Client: A phenylalanine on one of the target's strands lies against both a strand and a helix of my 67-residue minibinder. The target is the pyruvate synthase subunit PorC from Moorella.

Target sequence: MIEIRFHGRYGQPVAAIAGKLAQAALAAGKYVQVFENFGAYRPGAAMHAVVRIDDEFIRERSANATQPDVAVVLDNSVAAVVDVTKGLKKGGTIIAAASPDDLGIKADDFKFIPIAAGGDKLEALLAALEELWK

Starting binder: GSGYKENIIILFLPNKVVKKIPDLSENLDPDIDFEEDEDGLIIYFDSFEQFEEFDEKYKEYLPELFQ

In silico complex, binder last:
Amino acid sequence: MIEIRFHGRYGQPVAAIAGKLAQAALAAGKYVQVFENFGAYRPGAAMHAVVRIDDEFIRERSANATQPDVAVVLDNSVAAVVDVTKGLKKGGTIIAAASPDDLGIKADDFKFIPIAAGGDKLEALLAALEELWK
Amino acid sequence: GSGYKENIIILFLPNKVVKKIPDLSENLDPDIDFEEDEDGLIIYFDSFEQFEEFDEKYKEYLPELFQ
């Protein structure tokens, strides 16, 4: 099972981006689970969406206690208000359009991929994520 | 409103399992939304309870490699 957590803000296309990845995995014949955590349901509040992908049916039920393989930062400003590395597996991957230093995060235990997220760069992000289930 | 909603769980089932379950979309609880796709079935659960009920109802068709 591969678990990817997308960080952004309520009102941004966080769920839509997670859904696009899920559609790509479904087309590859995978089982996919997607869920969203909105915390406080307010515009601009920090939020995340999680995609789980496997060759077998996914029975993981918890949306709140996640241990992702990949954390994707869709809005750099979110790193100042939430720990985008929370629960990230040792040796896991951070994807962001900014360096760890610019995000104010310690990335010593993690791989870092500098891919711009959202907008015209969405295809590059999805292509990089699709390599994870190959 | 005071819109504290539990996490929405979206399940994507590939055709390899959908084809094994007769009338799957027709037999879903009426309050469960779904979308038919050429690559499978997408089911929108409003709660973990709905997901658990679905899993229990169809567990015979869902792969369990390590039984």

How do they fit together?

Consultant: Every structure and outcome here is a computational prediction, and none comes from an assay. That phenylalanine is target Phe57, with Tyr31, Arg59 and Arg61 nearby. The binder's first strand pairs with a target strand, binder Ile10 and Phe12 making backbone hydrogen bonds to target Val34 and Val32. Its second helix covers Phe57 and the arginines.

Client: The first trial is Leu65→Tyr, in a binder loop where the leucine grazes target Glu56. Which way does affinity shift?

Consultant: Sharply downward, by prediction. No reliable binding pose emerges. So slight a contact hardly explains that, though the ring may be too bulky here.

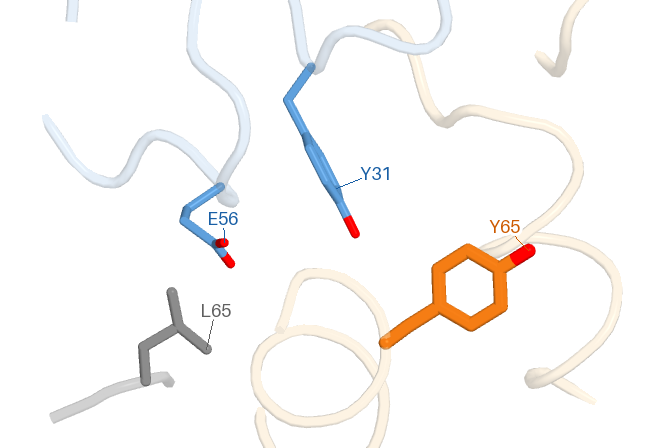
Leu65→Tyr is overlaid on the earlier pose near target Tyr31 and Glu56, with the old side chain gray, the new one orange and target residues blue. These views use one predicted model apiece and draw its polar contacts as dashes; the text follows the consensus of the predictions, so the two can differ.

Client: Gly3→Ile comes with Leu13→Val. The loop glycine brushes target Tyr41, and the first-strand leucine rests on target Tyr31 and Phe57. What is the consequence for binding?

Consultant: Predicted binding becomes much weaker, with no dependable pose. Valine may fall short of the rings, or isoleucine may restrict the loop, but this trial cannot separate them.

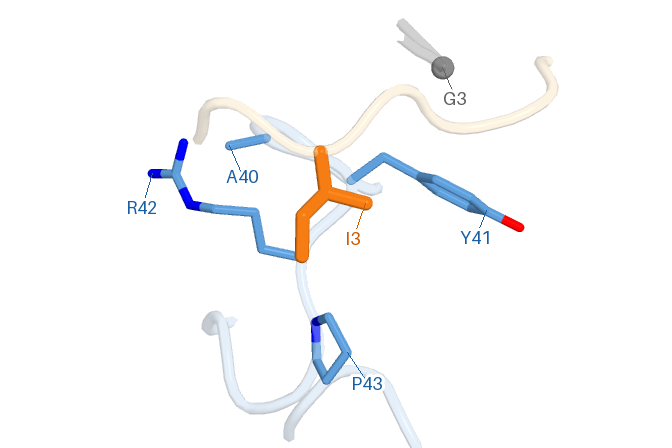
Gly3→Ile is overlaid on the earlier pose beside target Tyr41, Arg42 and Pro43.

Client: Binder Asp55, in the second helix, lies against target Phe57 and forms a salt bridge with target Arg59. Briefly, Asp55→Lys and binding?

Consultant: It impairs predicted binding. The binder sits differently, and the lysine finds no lasting partner. A positive charge probably turns attraction to Arg59 into repulsion.

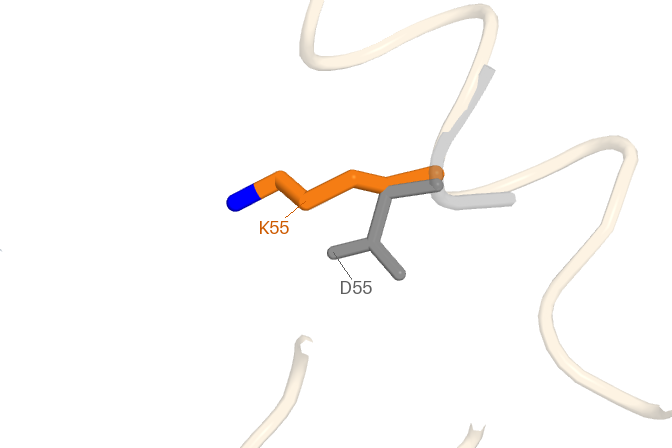
Asp55→Lys is shown with the old binder laid onto the new pose and no target residue close enough to draw.

Client: Where does Gly3→Met alone send affinity, given the glycine's faint contact with target Tyr41?

Consultant: Downward; affinity likely drops a long way, and the binder cannot be placed with confidence. The contact does not account for it. Perhaps the loop needs glycine's flexibility, which would also fit the isoleucine variant.

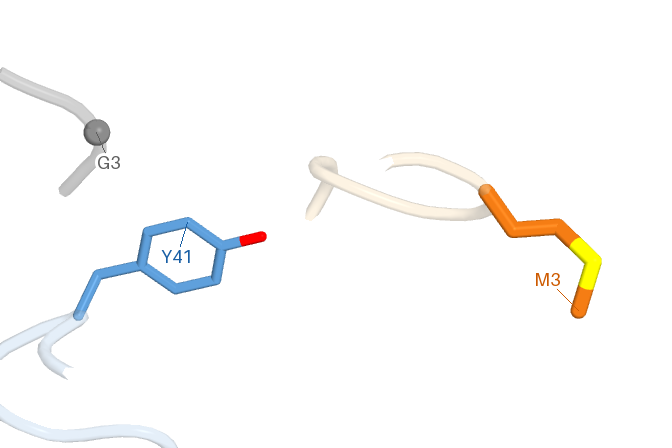
Gly3→Met is overlaid on the earlier pose next to target Tyr41.

Client: Back at the loop leucine that grazes target Glu56, what does Leu65→Glu do to binding?

Consultant: Modelled binding becomes stronger, making this the best design so far, and Glu65 carries forward. It has no steady target contact, and binder Pro63 loses its packing on target Tyr31, so contacts leave the gain unexplained. The position may suit a water-loving side chain better than leucine or tyrosine.

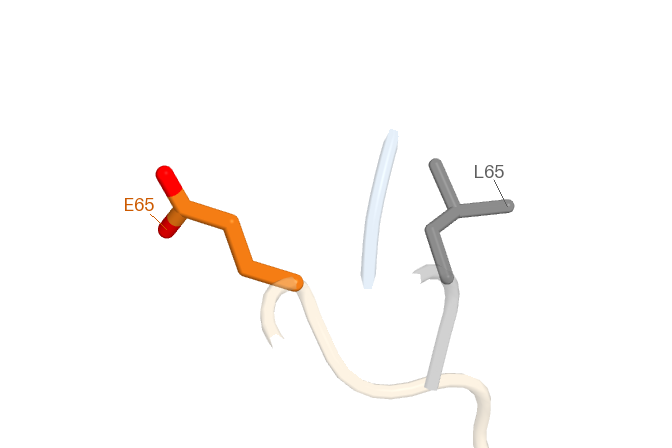
Leu65→Glu is shown with the old binder laid onto the new pose and no target residue within drawing range.

Client: Its loop neighbour Glu64 now leans on target Arg59. In short, Glu64→Lys and binding?

Consultant: Little predicted effect, so Glu64 stays. The lysine only skims target Glu56, Phe57 and Arg59. With both acidic and basic neighbours, neither charge may have much advantage.

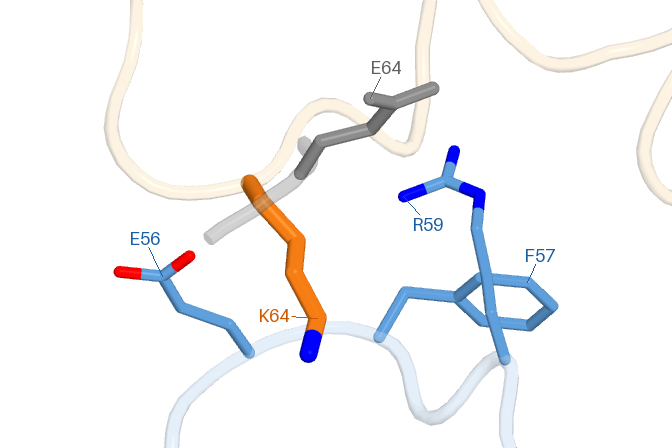
Glu64→Lys appears with target Glu56, Phe57 and Arg59.

Client: Binder Phe48, in the second helix, rests against target Arg61. In which direction does Phe48→Trp move affinity?

Consultant: Steeply downward in the predictions, with no convincing pose. An aromatic ring can lie favorably against arginine, but the larger indole may not fit the space.

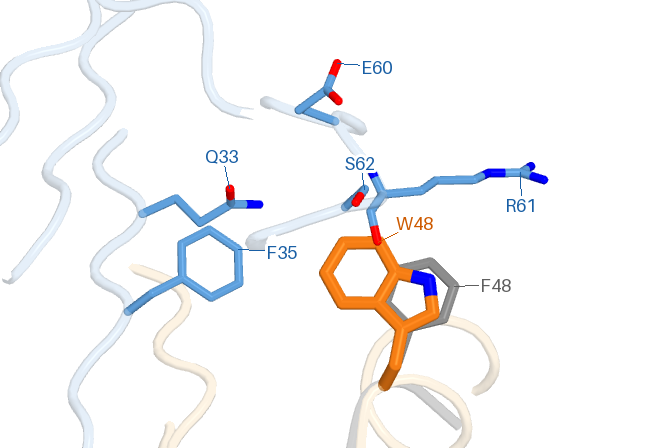
Phe48→Trp is overlaid on the earlier pose near target Gln33, Phe35 and Arg61.

Client: What follows from Leu13→Met, where the binder's leucine meets target Tyr31 and Phe57?

Consultant: Binding is expected to become far weaker, and no trustworthy pose appears. Methionine is also hydrophobic, so leucine's particular shape and reach probably matter. The earlier valine variant fits that reading without proving it.

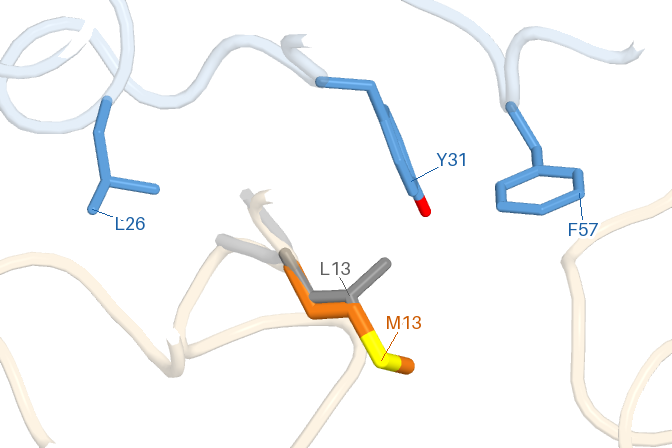
Leu13→Met is overlaid on the earlier pose among target Leu26, Tyr31 and Phe57.

Client: Binder Leu62 also touches target Phe57, from the second helix. Briefly, Leu62→Phe?

Consultant: It severely impairs computed binding, leaving the pose uncertain. A rigid ring may crowd the binder side chains already gathered around Phe57.

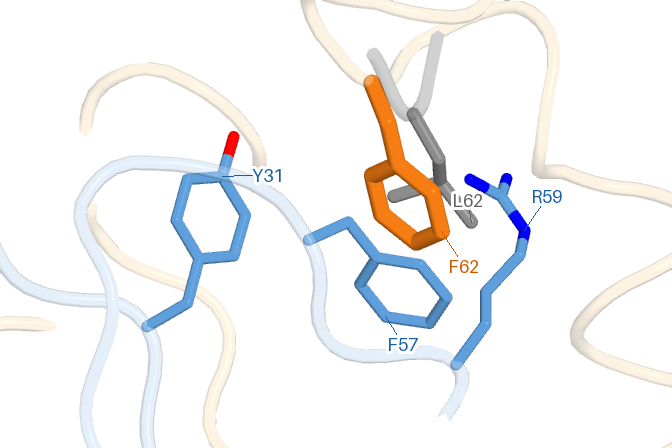
Leu62→Phe is overlaid on the earlier pose by target Tyr31, Phe57 and Arg59.

Client: Binder Pro14, on the first strand, nestles against target Leu26, Gly29, Lys30 and Tyr31. Which way does Pro14→Arg take affinity?

Consultant: Downward; affinity likely falls greatly, and no reliable complex emerges. Compact, rigid proline seems to suit this turn between the target's helix and strand, where a long charged chain may have nowhere to go.

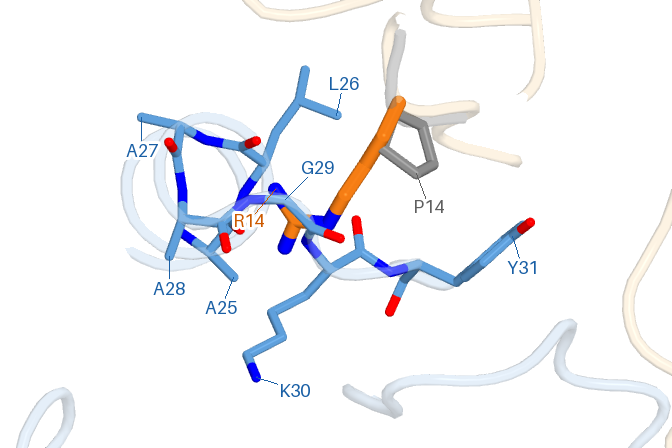
Pro14→Arg is overlaid on the earlier pose against target Leu26, Gly29, Lys30 and Tyr31.

Client: This trial combines Ile8→Arg and Phe51→Glu. The loop isoleucine shares a backbone hydrogen bond with target Glu36, and the second-helix phenylalanine contacts target Phe57. What happens to binding?

Consultant: Predicted binding becomes stronger, and both replacements join the best design so far. Binder Arg8 only brushes target Val34, Phe35 and Glu36, while Glu51 hydrogen-bonds to target Gln33. Binder Phe48 now also meets Gln33, and binder Asp55 gains a salt bridge with target Arg61. A more polar helix face may match this polar patch, but neither replacement can be credited alone.

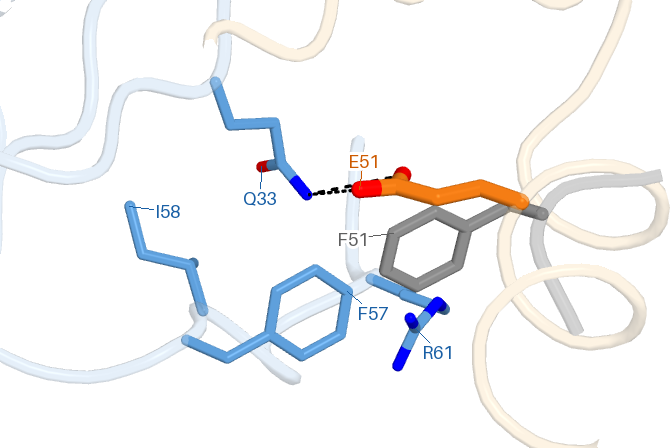
Phe51→Glu appears with target Gln33, Phe57, Ile58 and Arg61.

Client: Binder Asp39 sits in a loop against target Leu26 and Ala27. In brief, Asp39→Phe and binding?

Consultant: No clear effect is predicted, and Asp39 remains. The phenylalanine touches the same residues of the target helix, apparently finding no extra surface worth burying.

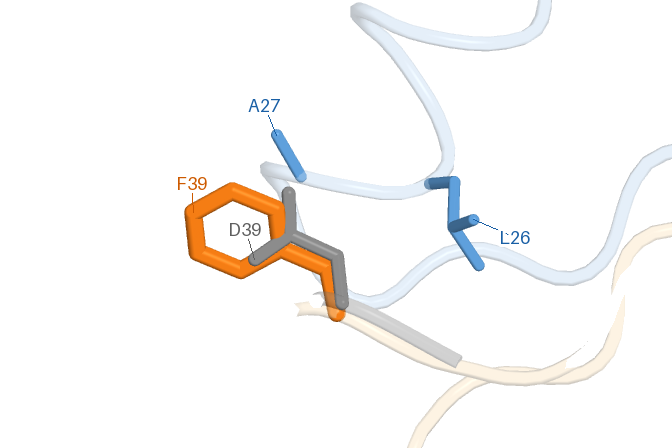
Asp39→Phe appears beside target Leu26 and Ala27.

Client: Now take Arg8→Met with Pro14→Val. The arginine skims target Val34, Phe35 and Glu36, and the proline fits against target Leu26 and Gly29 through Tyr31. Where does affinity go?

Consultant: Far downward, by prediction, with no credible pose. Losing the proline is a plausible cause, given Pro14→Arg, but the methionine could contribute.

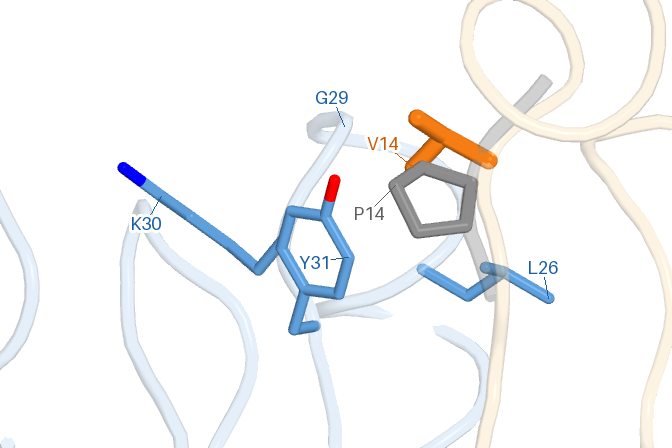
Pro14→Val is overlaid on the earlier pose near target Leu26, Gly29, Lys30 and Tyr31.

Client: Binder Lys59, in the second helix, has no lasting target contact. What consequence does Lys59→Glu have?

Consultant: Modelled binding becomes weaker, so the lysine stays. The glutamate has no steady partner either. Binder Glu51 gains a salt bridge with target Arg61, but binder Asp55 loses its packing and salt bridge with target Arg59, and binder Phe48 leaves target Gln33. The effect looks indirect, perhaps from adding negative charge to an already acidic helix.

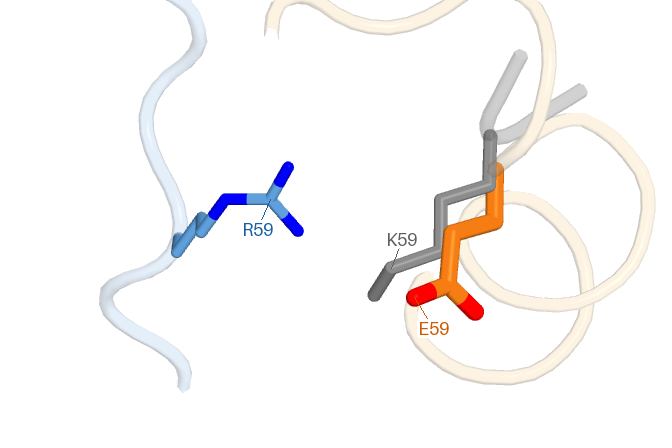
Binder Lys59→Glu appears with target Arg59.

Client: Briefly, Asp39→Ala, at the loop position touching target Leu26 and Ala27?

Consultant: Essentially no effect on computed binding, and Asp39 is kept. Alanine reaches only Leu26. Since acidic, aromatic and small side chains fare alike, this contact probably contributes little.

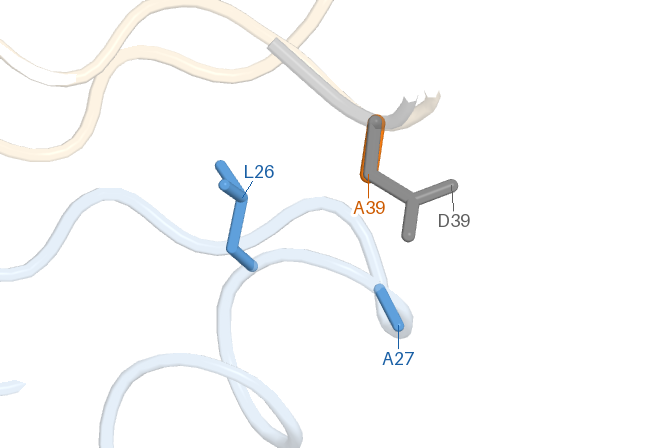
Asp39→Ala appears beside target Leu26 and Ala27.

Client: Ile10→Trp is paired with Lys16→Ile. The isoleucine's backbone bonds to target Val34. The lysine, in the binder's first helix, lies on target Tyr31 and hydrogen-bonds to the backbone of target Asp55. Which way does affinity move?

Consultant: Downward; affinity likely drops heavily, and the binder's placement is unresolved. Tryptophan might disturb the strand pairing, and isoleucine's side chain cannot make lysine's hydrogen bond. Either or both could be responsible.

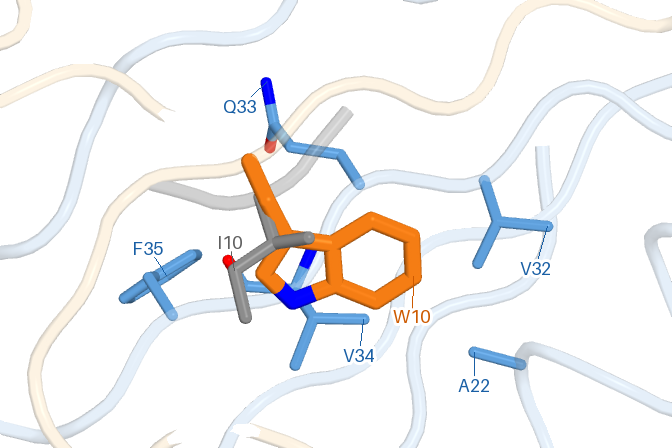
Ile10→Trp is overlaid on the earlier pose by target Ala22, Val32, Val34 and Phe35.

Client: In the best design so far, loop residue Pro63 touches target Tyr31 and Glu56, and its backbone hydrogen-bonds to target Arg59. What does Pro63→Arg mean for binding?

Consultant: Binding is predicted to become stronger, and Arg63 is carried forward. It lies against target Arg59 despite their like charges, while binder Glu65 gains a salt bridge with that same target arginine. Binder Asp55 loses its hold on Arg59, and binder Glu52 no longer packs against target Arg61. Removing proline may free the loop to bring Glu65 into place, offsetting the repulsion.

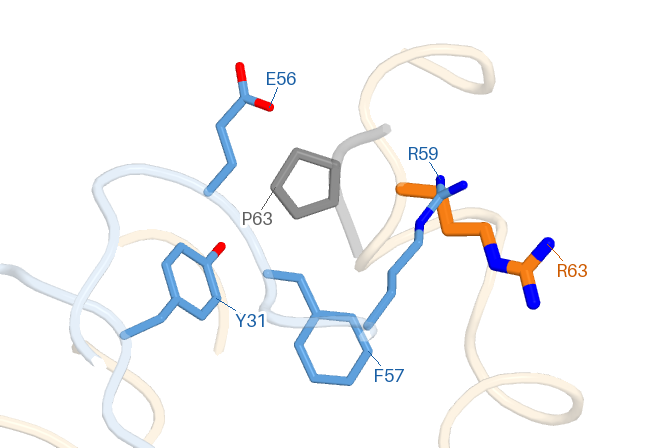
Pro63→Arg appears with target Tyr31, Glu56, Phe57 and Arg59.

Client: Binder Asp37, on the second strand, just reaches target Gln23 and Leu26. In short, Asp37→Pro and binding?

Consultant: No appreciable effect is expected, so Asp37 stays. The proline only grazes Leu26, suggesting a position at the fringe of the interface.

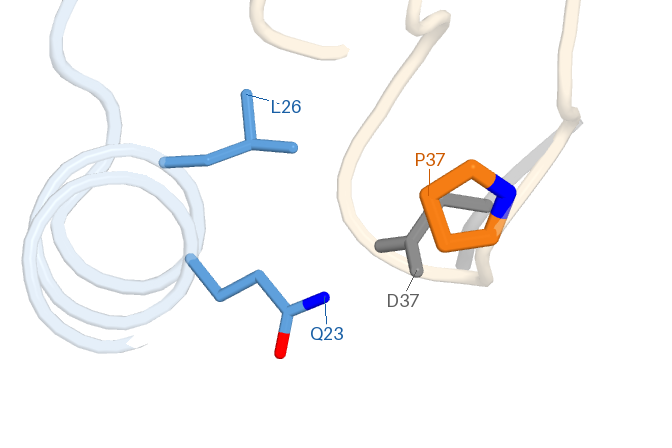
Asp37→Pro appears near target Gln23 and Leu26.

Client: Which design ranks highest overall?

Consultant: The one carrying Ile8→Arg, Phe51→Glu, Pro63→Arg and Leu65→Glu. Its predicted binding is far better than the starting design's, and its interface is modelled with confidence.

Its sequence: GSGYKENRIILFLPNKVVKKIPDLSENLDPDIDFEEDEDGLIIYFDSFEQEEEFDEKYKEYLREEFQ

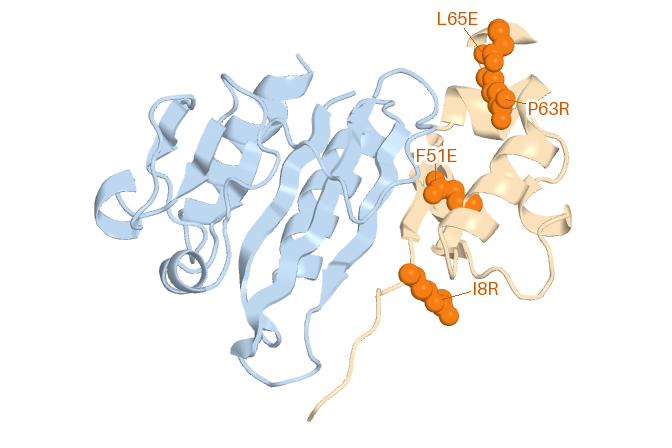
The whole final complex shows the target in pale blue and the binder in pale orange, with side chains that differ from the start as orange spheres.

Client: So what does this target want from a binder?

Consultant: The predictions favor a paired strand with closely fitted hydrophobic side chains. Binder Ile10 and Phe12 supply the backbone pairing, and the Phe12 ring lies against target Ala22, Leu26, Val32 and Val34. Binder leucines 11, 13 and 62 gather around target Phe57, while binder Pro14, Lys16 and Val17 meet target Tyr31. For Leu11, Phe12 and Val17, the evidence is modelled contact alone.

Beside that core, they favor acidic side chains facing the target's arginines: binder Glu51, Glu52 and Asp55 for Arg61, and binder Glu65, with Arg63 nearby, for Arg59. Binder Phe48 adds a ring against Arg61. Binder positions 37, 39 and 64 tolerate the replacements tried, without clear gain.

They disfavor bulkier aromatics at binder positions 48, 62 and 65, reshaping Leu13, giving up Gly3 or Pro14, and combining Trp10 with Ile16. Charge appears to need careful placement, since reversing it at either binder Asp55 or Lys59 weakens predicted binding.